The target is ComK competence regulator YlbF/YmcA from Selenomonadaceae, possibly one domain of it: MNDLSVNEAYQGLIMQRVDVIDRAVMQRDEYLEREKALSELEIICQEAGKADFYLNMIDKLQKFEYLMASNCYALGVRDRIQMERMEII

The starting binder is a nanobody: QVQLQESGGGLVEAGGSLRLSCLGSGLTTIIKLVGWFRQAPGKEREFVASIELRTGITNYADSVKGRFTISRDNAKNTVYLQMSSLKPEDTAVYYCAGLDRSPRLVWGQGTQVTVSS

In silico complex, binder last:
Amino acid sequence: MNDLSVNEAYQGLIMQRVDVIDRAVMQRDEYLEREKALSELEIICQEAGKADFYLNMIDKLQKFEYLMASNCYALGVRDRIQMERMEII
Amino acid sequence: QVQLQESGGGLVEAGGSLRLSCLGSGLTTIIKLVGWFRQAPGKEREFVASIELRTGITNYADSVKGRFTISRDNAKNTVYLQMSSLKPEDTAVYYCAGLDRSPRLVWGQGTQVTVSS
Repeated sequence: MNDLSVNEAYQGLIMQRVDVIDRAVMQRDEYLEREKALSELEIICQEAGKADFYLNMIDKLQKFEYLMASNCYALGVRDRIQMERMEII
Repeated sequence: QVQLQESGGGLVEAGGSLRLSCLGSGLTTIIKLVGWFRQAPGKEREFVASIELRTGITNYADSVKGRFTISRDNAKNTVYLQMSSLKPEDTAVYYCAGLDRSPRLVWGQGTQVTVSS
């Protein structure tokens, strides 16, 4: 049988760790450049009457950003376990 | 930290009206635009309407123009969606979302609207 409660606990941990990463990167120059570029695009979309397009784009972008961060965290955990099994660390 | 709460959903007969509310602390200080989206079972979430909180500028999906009106009450930290001339195809879970300056969308939990024929 599927162990959903274990999966739910692990996904909750990932969410917490992604949130930590997100808060840390919000002060980086690369994040500030992202913020500026998206704000400039927002103005262009608003002037064109395309707020719906902009909002849908932001939703998709932030979903992808979460997907990338969560998978990177999970891979790091797996890699650490494999390194310990091979006694490299 | 912004949290959004929708209310006002329910069951209504076709041709009827409902008013949805989106309430959130920090809505007028952190959020610059509020949008309403809806999602019917088995379909992708779709845009319904938006309002810029500072200017009052609105935008509507073609499917709701003339039937739905989005408005704001900044003193109450609330955005409203007045829905009129409702059709069965308007049946969906309705979500409010706030766009912050990052920009990122903050989503509410959703409220069910069911329009019976």

The site is mostly helical, mixing acidic target residues such as Asp22, Glu35 and Glu42 with hydrophobic Leu38, Tyr54, Leu55 and Ile58. The nanobody meets it with three binding loops (CDR1 to CDR3) and part of its framework. Numbering is sequential along each chain, with no antibody scheme.

Every structure and every effect of a mutation here is computed, not measured. Each candidate is built on the running best and compared with it.

## Candidate 1

Problem: If the running best acquires Ser102→Val, which way is binding predicted to move?

Solution: Probably nowhere. This CDR3 serine only grazes the target. Valine rests against target Tyr31 and makes a backbone hydrogen bond to target Arg34, but these bring no clear benefit, so serine stays.

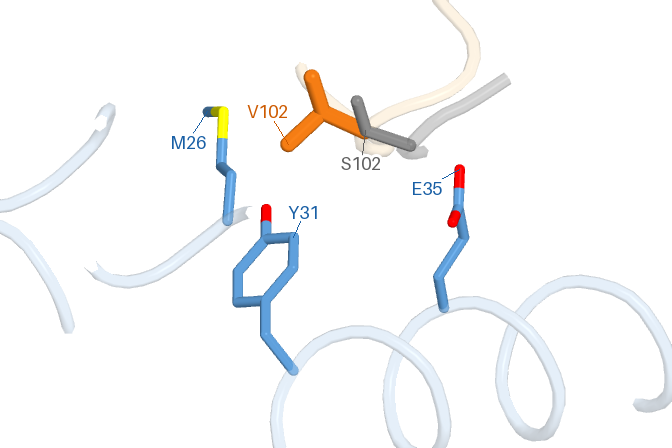
Ser102→Val near target Met26, Tyr31 and Glu35, with the old side chain gray, the new one orange and target residues blue. Only one of the repeated predictions is pictured each time, with dashes for its possible hydrogen bonds; the discussion ignores those that don't recur across predictions.

## Candidate 2

Problem: If we introduce Glu52→Asp, should we expect the binder to improve?

Solution: Yes, improvement is expected. The shorter CDR2 acid keeps the hydrogen bond to target Gln46, though it lies near the like charge of target Glu42. Binder Arg54 gains a salt bridge to that glutamate, so the benefit may be indirect. Asp52 is carried forward.

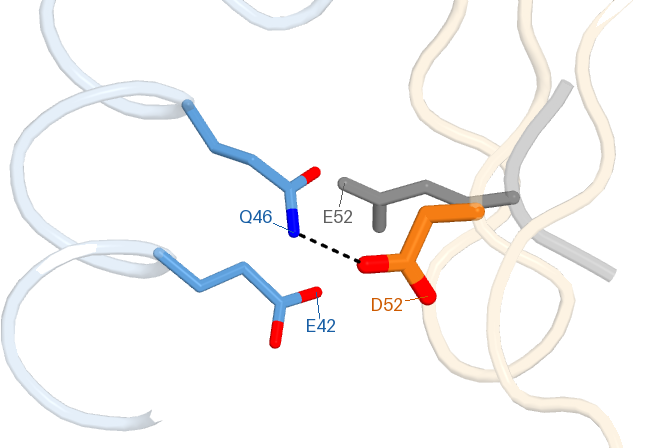
Glu52→Asp with target Glu42 and Gln46.

## Candidate 3

Problem: What is the expected affinity change for Ser102→Pro?

Solution: A large predicted decrease. In the running best, Ser102 makes a backbone hydrogen bond to target Arg34. Proline loses it and leans on target Glu35. With its rigid ring and no backbone NH, it probably suits this loop position poorly.

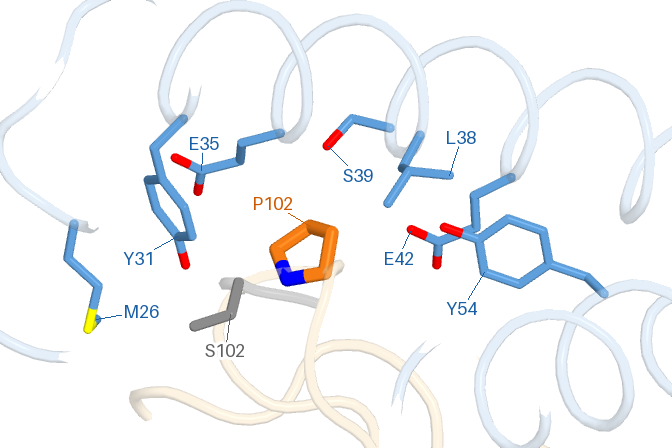
Ser102→Pro with target Met26, Tyr31 and Glu35 among its neighbors.

## Candidate 4

Problem: Is Leu99→Tyr predicted to improve on the running best?

Solution: No, it is a large step backward. This CDR3 leucine nestles against target Tyr54, Leu55 and Ile58. With tyrosine, no reliable bound arrangement emerges, which suggests that the hydrophobic patch cannot accommodate a longer, polar-tipped ring.

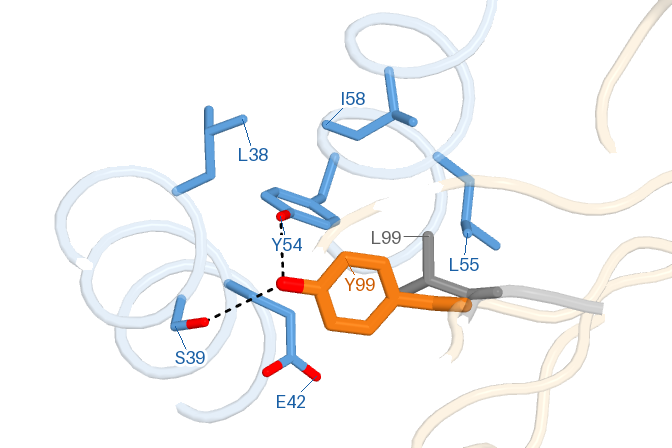
Leu99→Tyr with target residues including Tyr54, Leu55 and Ile58.

## Candidate 5

Problem: After Ile57→Arg/Pro103→Phe, does predicted binding go down?

Solution: No, it goes up. In CDR2, Ile57 has no consistent contact, whereas arginine hydrogen-bonds to the backbone of target Gln46. In CDR3, Pro103 touches target Leu38 and Ile58; phenylalanine spreads across Glu35, Leu38, Ser39 and Tyr54 and makes a backbone hydrogen bond to Arg34.

Binder Ser102 also gains a backbone bond to target Tyr31, while binder Leu105 leaves target Leu55. Both mutations are kept, and this comparison cannot divide the credit.

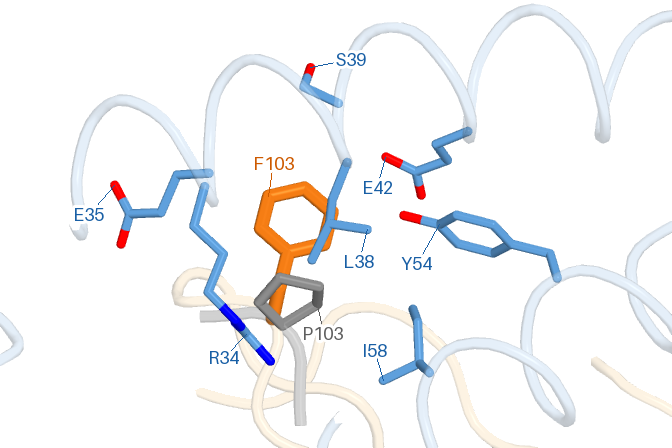
Pro103→Phe with target residues including Arg34, Glu35, Leu38, Ser39 and Tyr54.

## Candidate 6

Problem: If the running best acquires Arg104→Leu/Leu105→Val, where is binding expected to go?

Solution: Sharply downward. In CDR3, Arg104 forms salt bridges with target Asp22 and Glu65, while Leu105 lies against target Asp59 and bonds to Gln62 through its backbone. The double mutant yields no trustworthy complex. Losing the charge is a plausible cause, but either mutation could contribute.

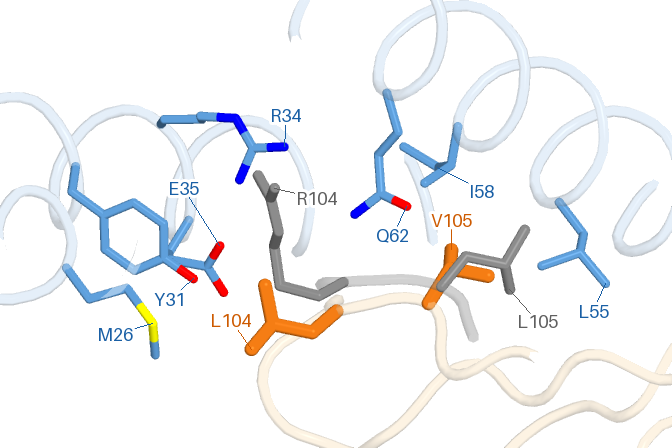
Arg104→Leu/Leu105→Val with target residues including Tyr31, Arg34, Ile58 and Gln62.

## Candidate 7

Problem: Should we expect Ser102→Trp to make a better binder?

Solution: No, expect a decline. Tryptophan preserves serine's backbone hydrogen bond to target Tyr31 and adds contact with target Met26. The contacts do not explain the loss, though a broad, stiff ring may fit awkwardly here.

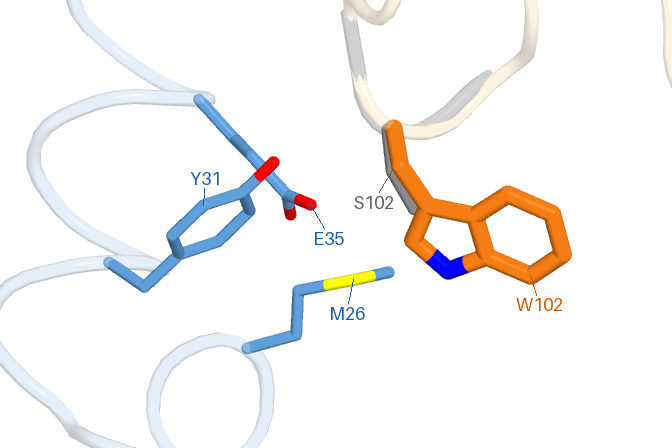
Ser102→Trp with target Met26, Tyr31 and Glu35.

## Candidate 8

Problem: What affinity change is predicted for Leu33→Phe?

Solution: A steep decrease. This CDR1 leucine sits against target Leu55, and with phenylalanine the binder has no dependable placement. Both side chains are hydrophobic, so size or shape is the likely difficulty.

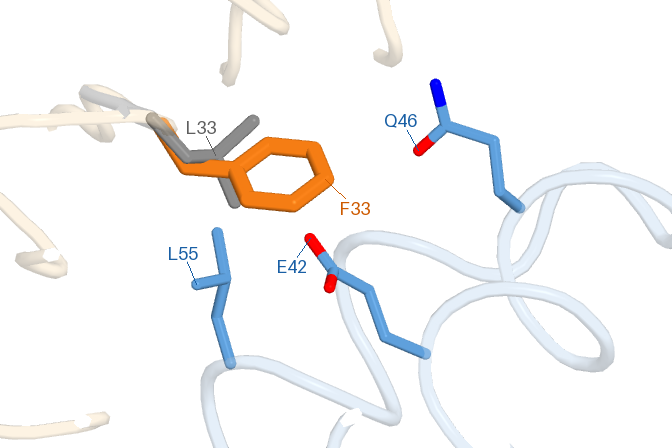
Leu33→Phe with target Glu42, Gln46 and Leu55.

## Candidate 9

Problem: Is the Phe103→Met variant predicted to surpass the running best?

Solution: No, it falls behind. Methionine still touches target Glu35, Leu38 and Tyr54 and reaches Glu42, but gives up Ser39 and the backbone bond to Arg34. A flat ring may cover this surface better than a flexible chain.

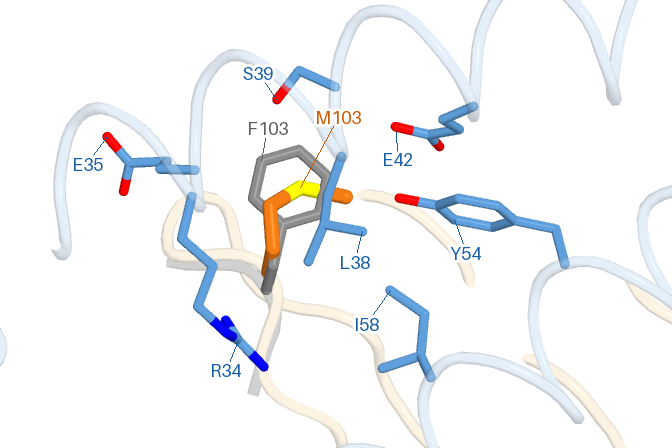
Phe103→Met with target residues including Arg34, Glu35, Leu38, Ser39, Glu42 and Tyr54.

## Candidate 10

Problem: Does Arg104→His lower the predicted binding?

Solution: Yes, it goes down. Histidine touches target Met26 and hydrogen-bonds to Tyr31, but the salt bridges to Asp22 and Glu65 disappear. Binder Leu99 also loses target Ile58, and binder Phe103 its bond to target Arg34. Shorter and mostly neutral, histidine seems unable to replace arginine between the two acids.

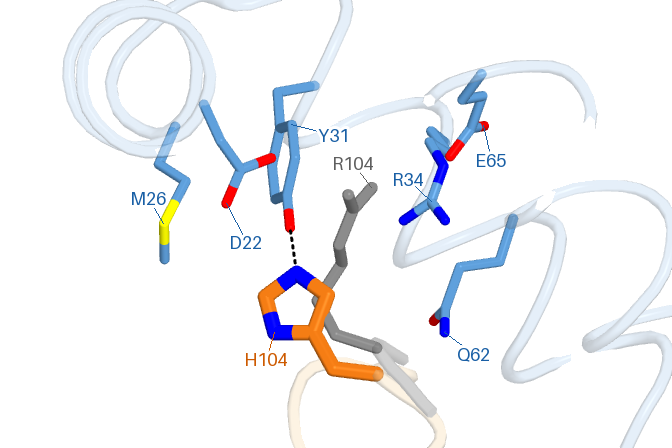
Arg104→His with target residues including Asp22, Met26, Tyr31 and Glu65.

## Candidate 11

Problem: If the running best acquires Ser102→Arg, which way is binding predicted to move?

Solution: Upward. Arginine retains the backbone bond to target Tyr31, lies along Met26 and Glu35, hydrogen-bonds to the Met26 backbone and forms a salt bridge with Glu35. A flexible chain with a positive tip probably supplies what valine and tryptophan cannot. Arg102 joins the running best.

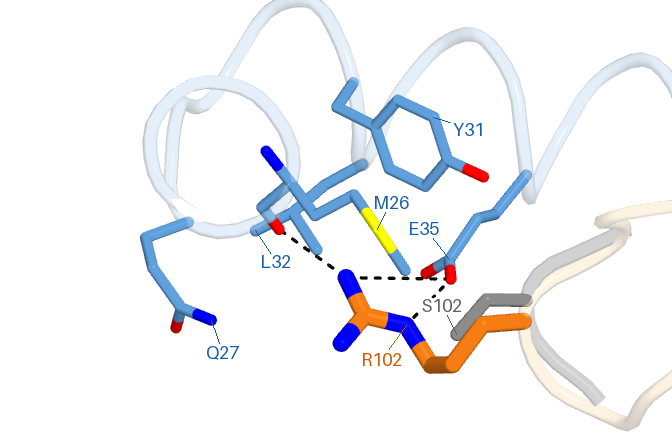
Ser102→Arg with target Met26, Gln27, Tyr31, Leu32 and Glu35.

## Candidate 12

Problem: If we introduce Leu105→Met, should we expect an improvement?

Solution: No, expect no meaningful change. Methionine keeps leucine's contact with target Asp59 and its backbone bond to Gln62, and also reaches Leu55 and Ile58. Extra contact does not guarantee a predicted gain, and leucine remains.

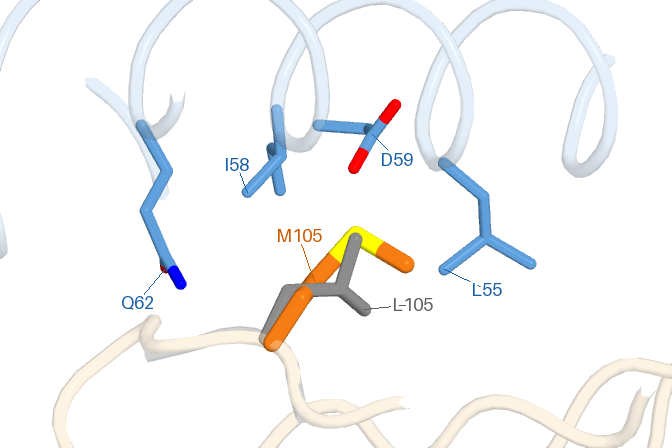
Leu105→Met with target Leu55, Ile58, Asp59 and Gln62.

## Candidate 13

Problem: What is the expected affinity change for Arg104→Asn?

Solution: A large decrease, with no convincing bound structure. Arginine bridges target Asp22 and Glu65 and rests on Met26 and Gln62. Asparagine is polar but short and neutral, so reach and positive charge appear to matter, even with target Arg34 nearby.

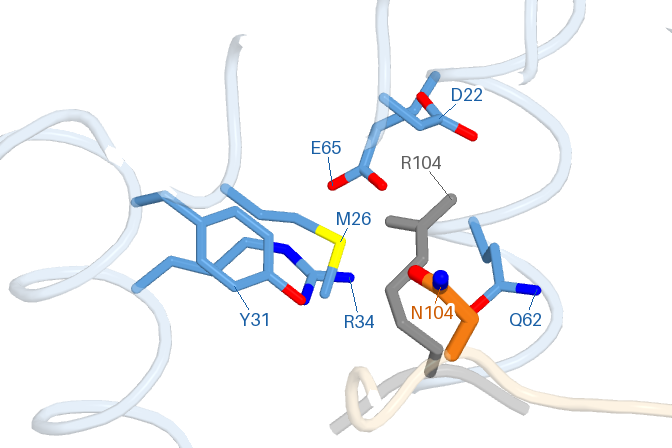
Arg104→Asn laid onto the earlier design's pose, with target residues including Asp22, Met26, Gln62 and Glu65.

## Candidate 14

Problem: With binder Arg102 now present, is Phe103→Met predicted to be an improvement?

Solution: No, it is again a step backward. Methionine keeps the backbone bond to target Arg34 this time, so losing that bond cannot be the whole explanation. It trades target Ser39 for Tyr54, and binder Leu99 loses target Ile58. The ring's shape still seems preferable.

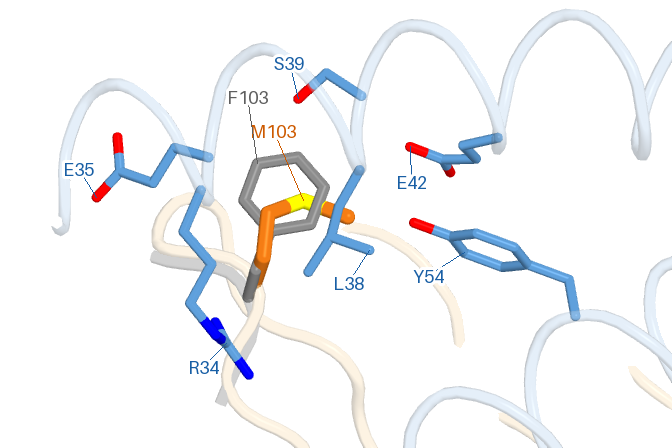
Phe103→Met with target Arg34, Glu35, Leu38, Ser39, Glu42 and Tyr54.

## Candidate 15

Problem: After Asn59→Arg, does predicted binding go down?

Solution: Yes, greatly. This CDR2 asparagine touches target Ala51. Arginine adds target Gly49 but finds no salt bridge, and binder Arg57 loses its bond to the target Gln46 backbone. Crowding or repulsion between the arginines is possible, though the contacts hardly account for so large a drop.

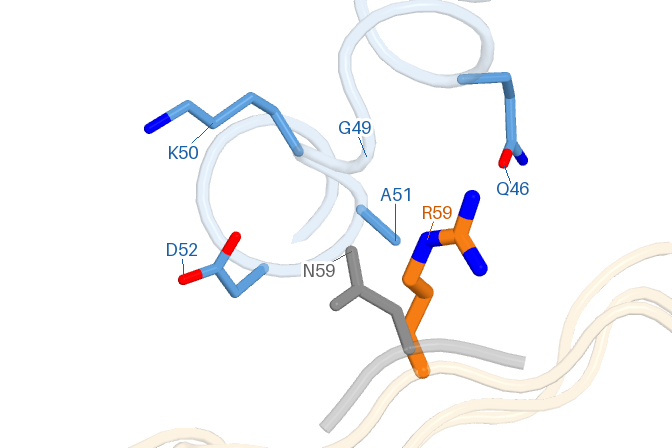
Asn59→Arg with target Gln46, Gly49, Lys50, Ala51 and Asp52.

## Candidate 16

Problem: If the running best acquires Asp52→Pro, where is binding expected to go?

Solution: It stays about flat. Proline only brushes target Gln46, losing aspartate's hydrogen bond. The bridge from binder Arg54 to target Glu42 and the bond from binder Arg57 to target Gln46 also vanish. Removing an acid near Glu42 may compensate, or these bonds may matter less than they appear to. Aspartate stays.

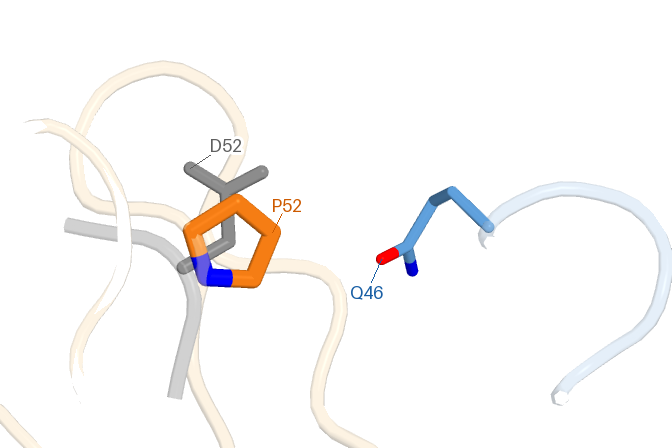
Asp52→Pro with target Gln46.

## Candidate 17

Problem: Should we expect Arg57→Tyr to improve the binder?

Solution: No, expect a decline. Arginine reaches the backbone of target Gln46, whereas tyrosine, like the original isoleucine, makes no lasting contact. A new hydrogen bond from binder Arg104 to target Tyr31 does not make up the difference. Since candidate 16 tolerates losing the Gln46 bond, arginine's charge may also count.

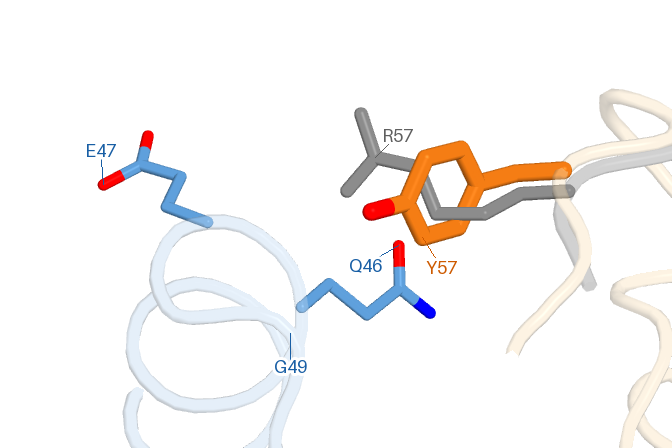
Arg57→Tyr with target Gln46, Glu47 and Gly49.

## What the target wants

The overall best is candidate 11, carrying Glu52→Asp/Ile57→Arg/Ser102→Arg/Pro103→Phe, and it is predicted to bind far better than the start: QVQLQESGGGLVEAGGSLRLSCLGSGLTTIIKLVGWFRQAPGKEREFVASIDLRTGRTNYADSVKGRFTISRDNAKNTVYLQMSSLKPEDTAVYYCAGLDRRFRLVWGQGTQVTVSS

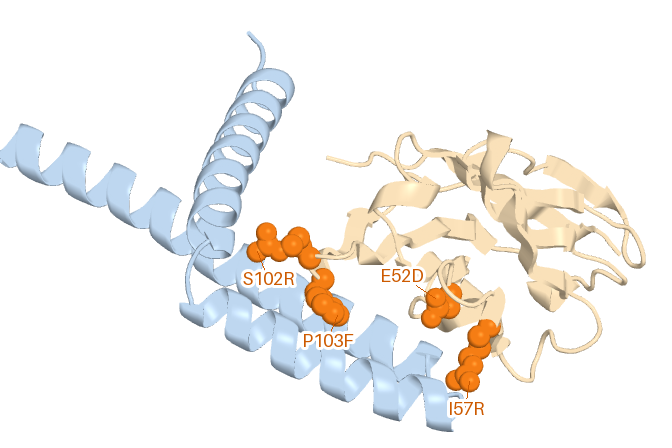
The whole final complex, with the target pale blue, the binder pale orange and side chains that differ from the start as orange spheres.

The predictions favor long, positive side chains where the target offers acids or backbone oxygens. Binder Arg104 bridges target Asp22 and Glu65, and every replacement tried fares worse. Binder Arg102 engages target Glu35 and Met26, while binder Arg57 reaches the backbone of target Gln46.

On the hydrophobic surface, they favor a close match of shape: binder Leu33 against target Leu55, binder Leu99 against target Tyr54 and Ile58, and binder Phe103 over target Leu38. Binder position 105 accepts leucine or methionine, and position 52 aspartate or proline. Binder Lys32, paired with target Glu42, and framework residues Phe37, Phe47 and Trp107 also contribute contacts but are untested.

The predictions argue against the aromatic replacements tried at binder positions 33, 57 and 99, proline or tryptophan at 102, methionine at 103, and arginine at 59. Added bulk or charge appears useful only where the target offers room and a partner.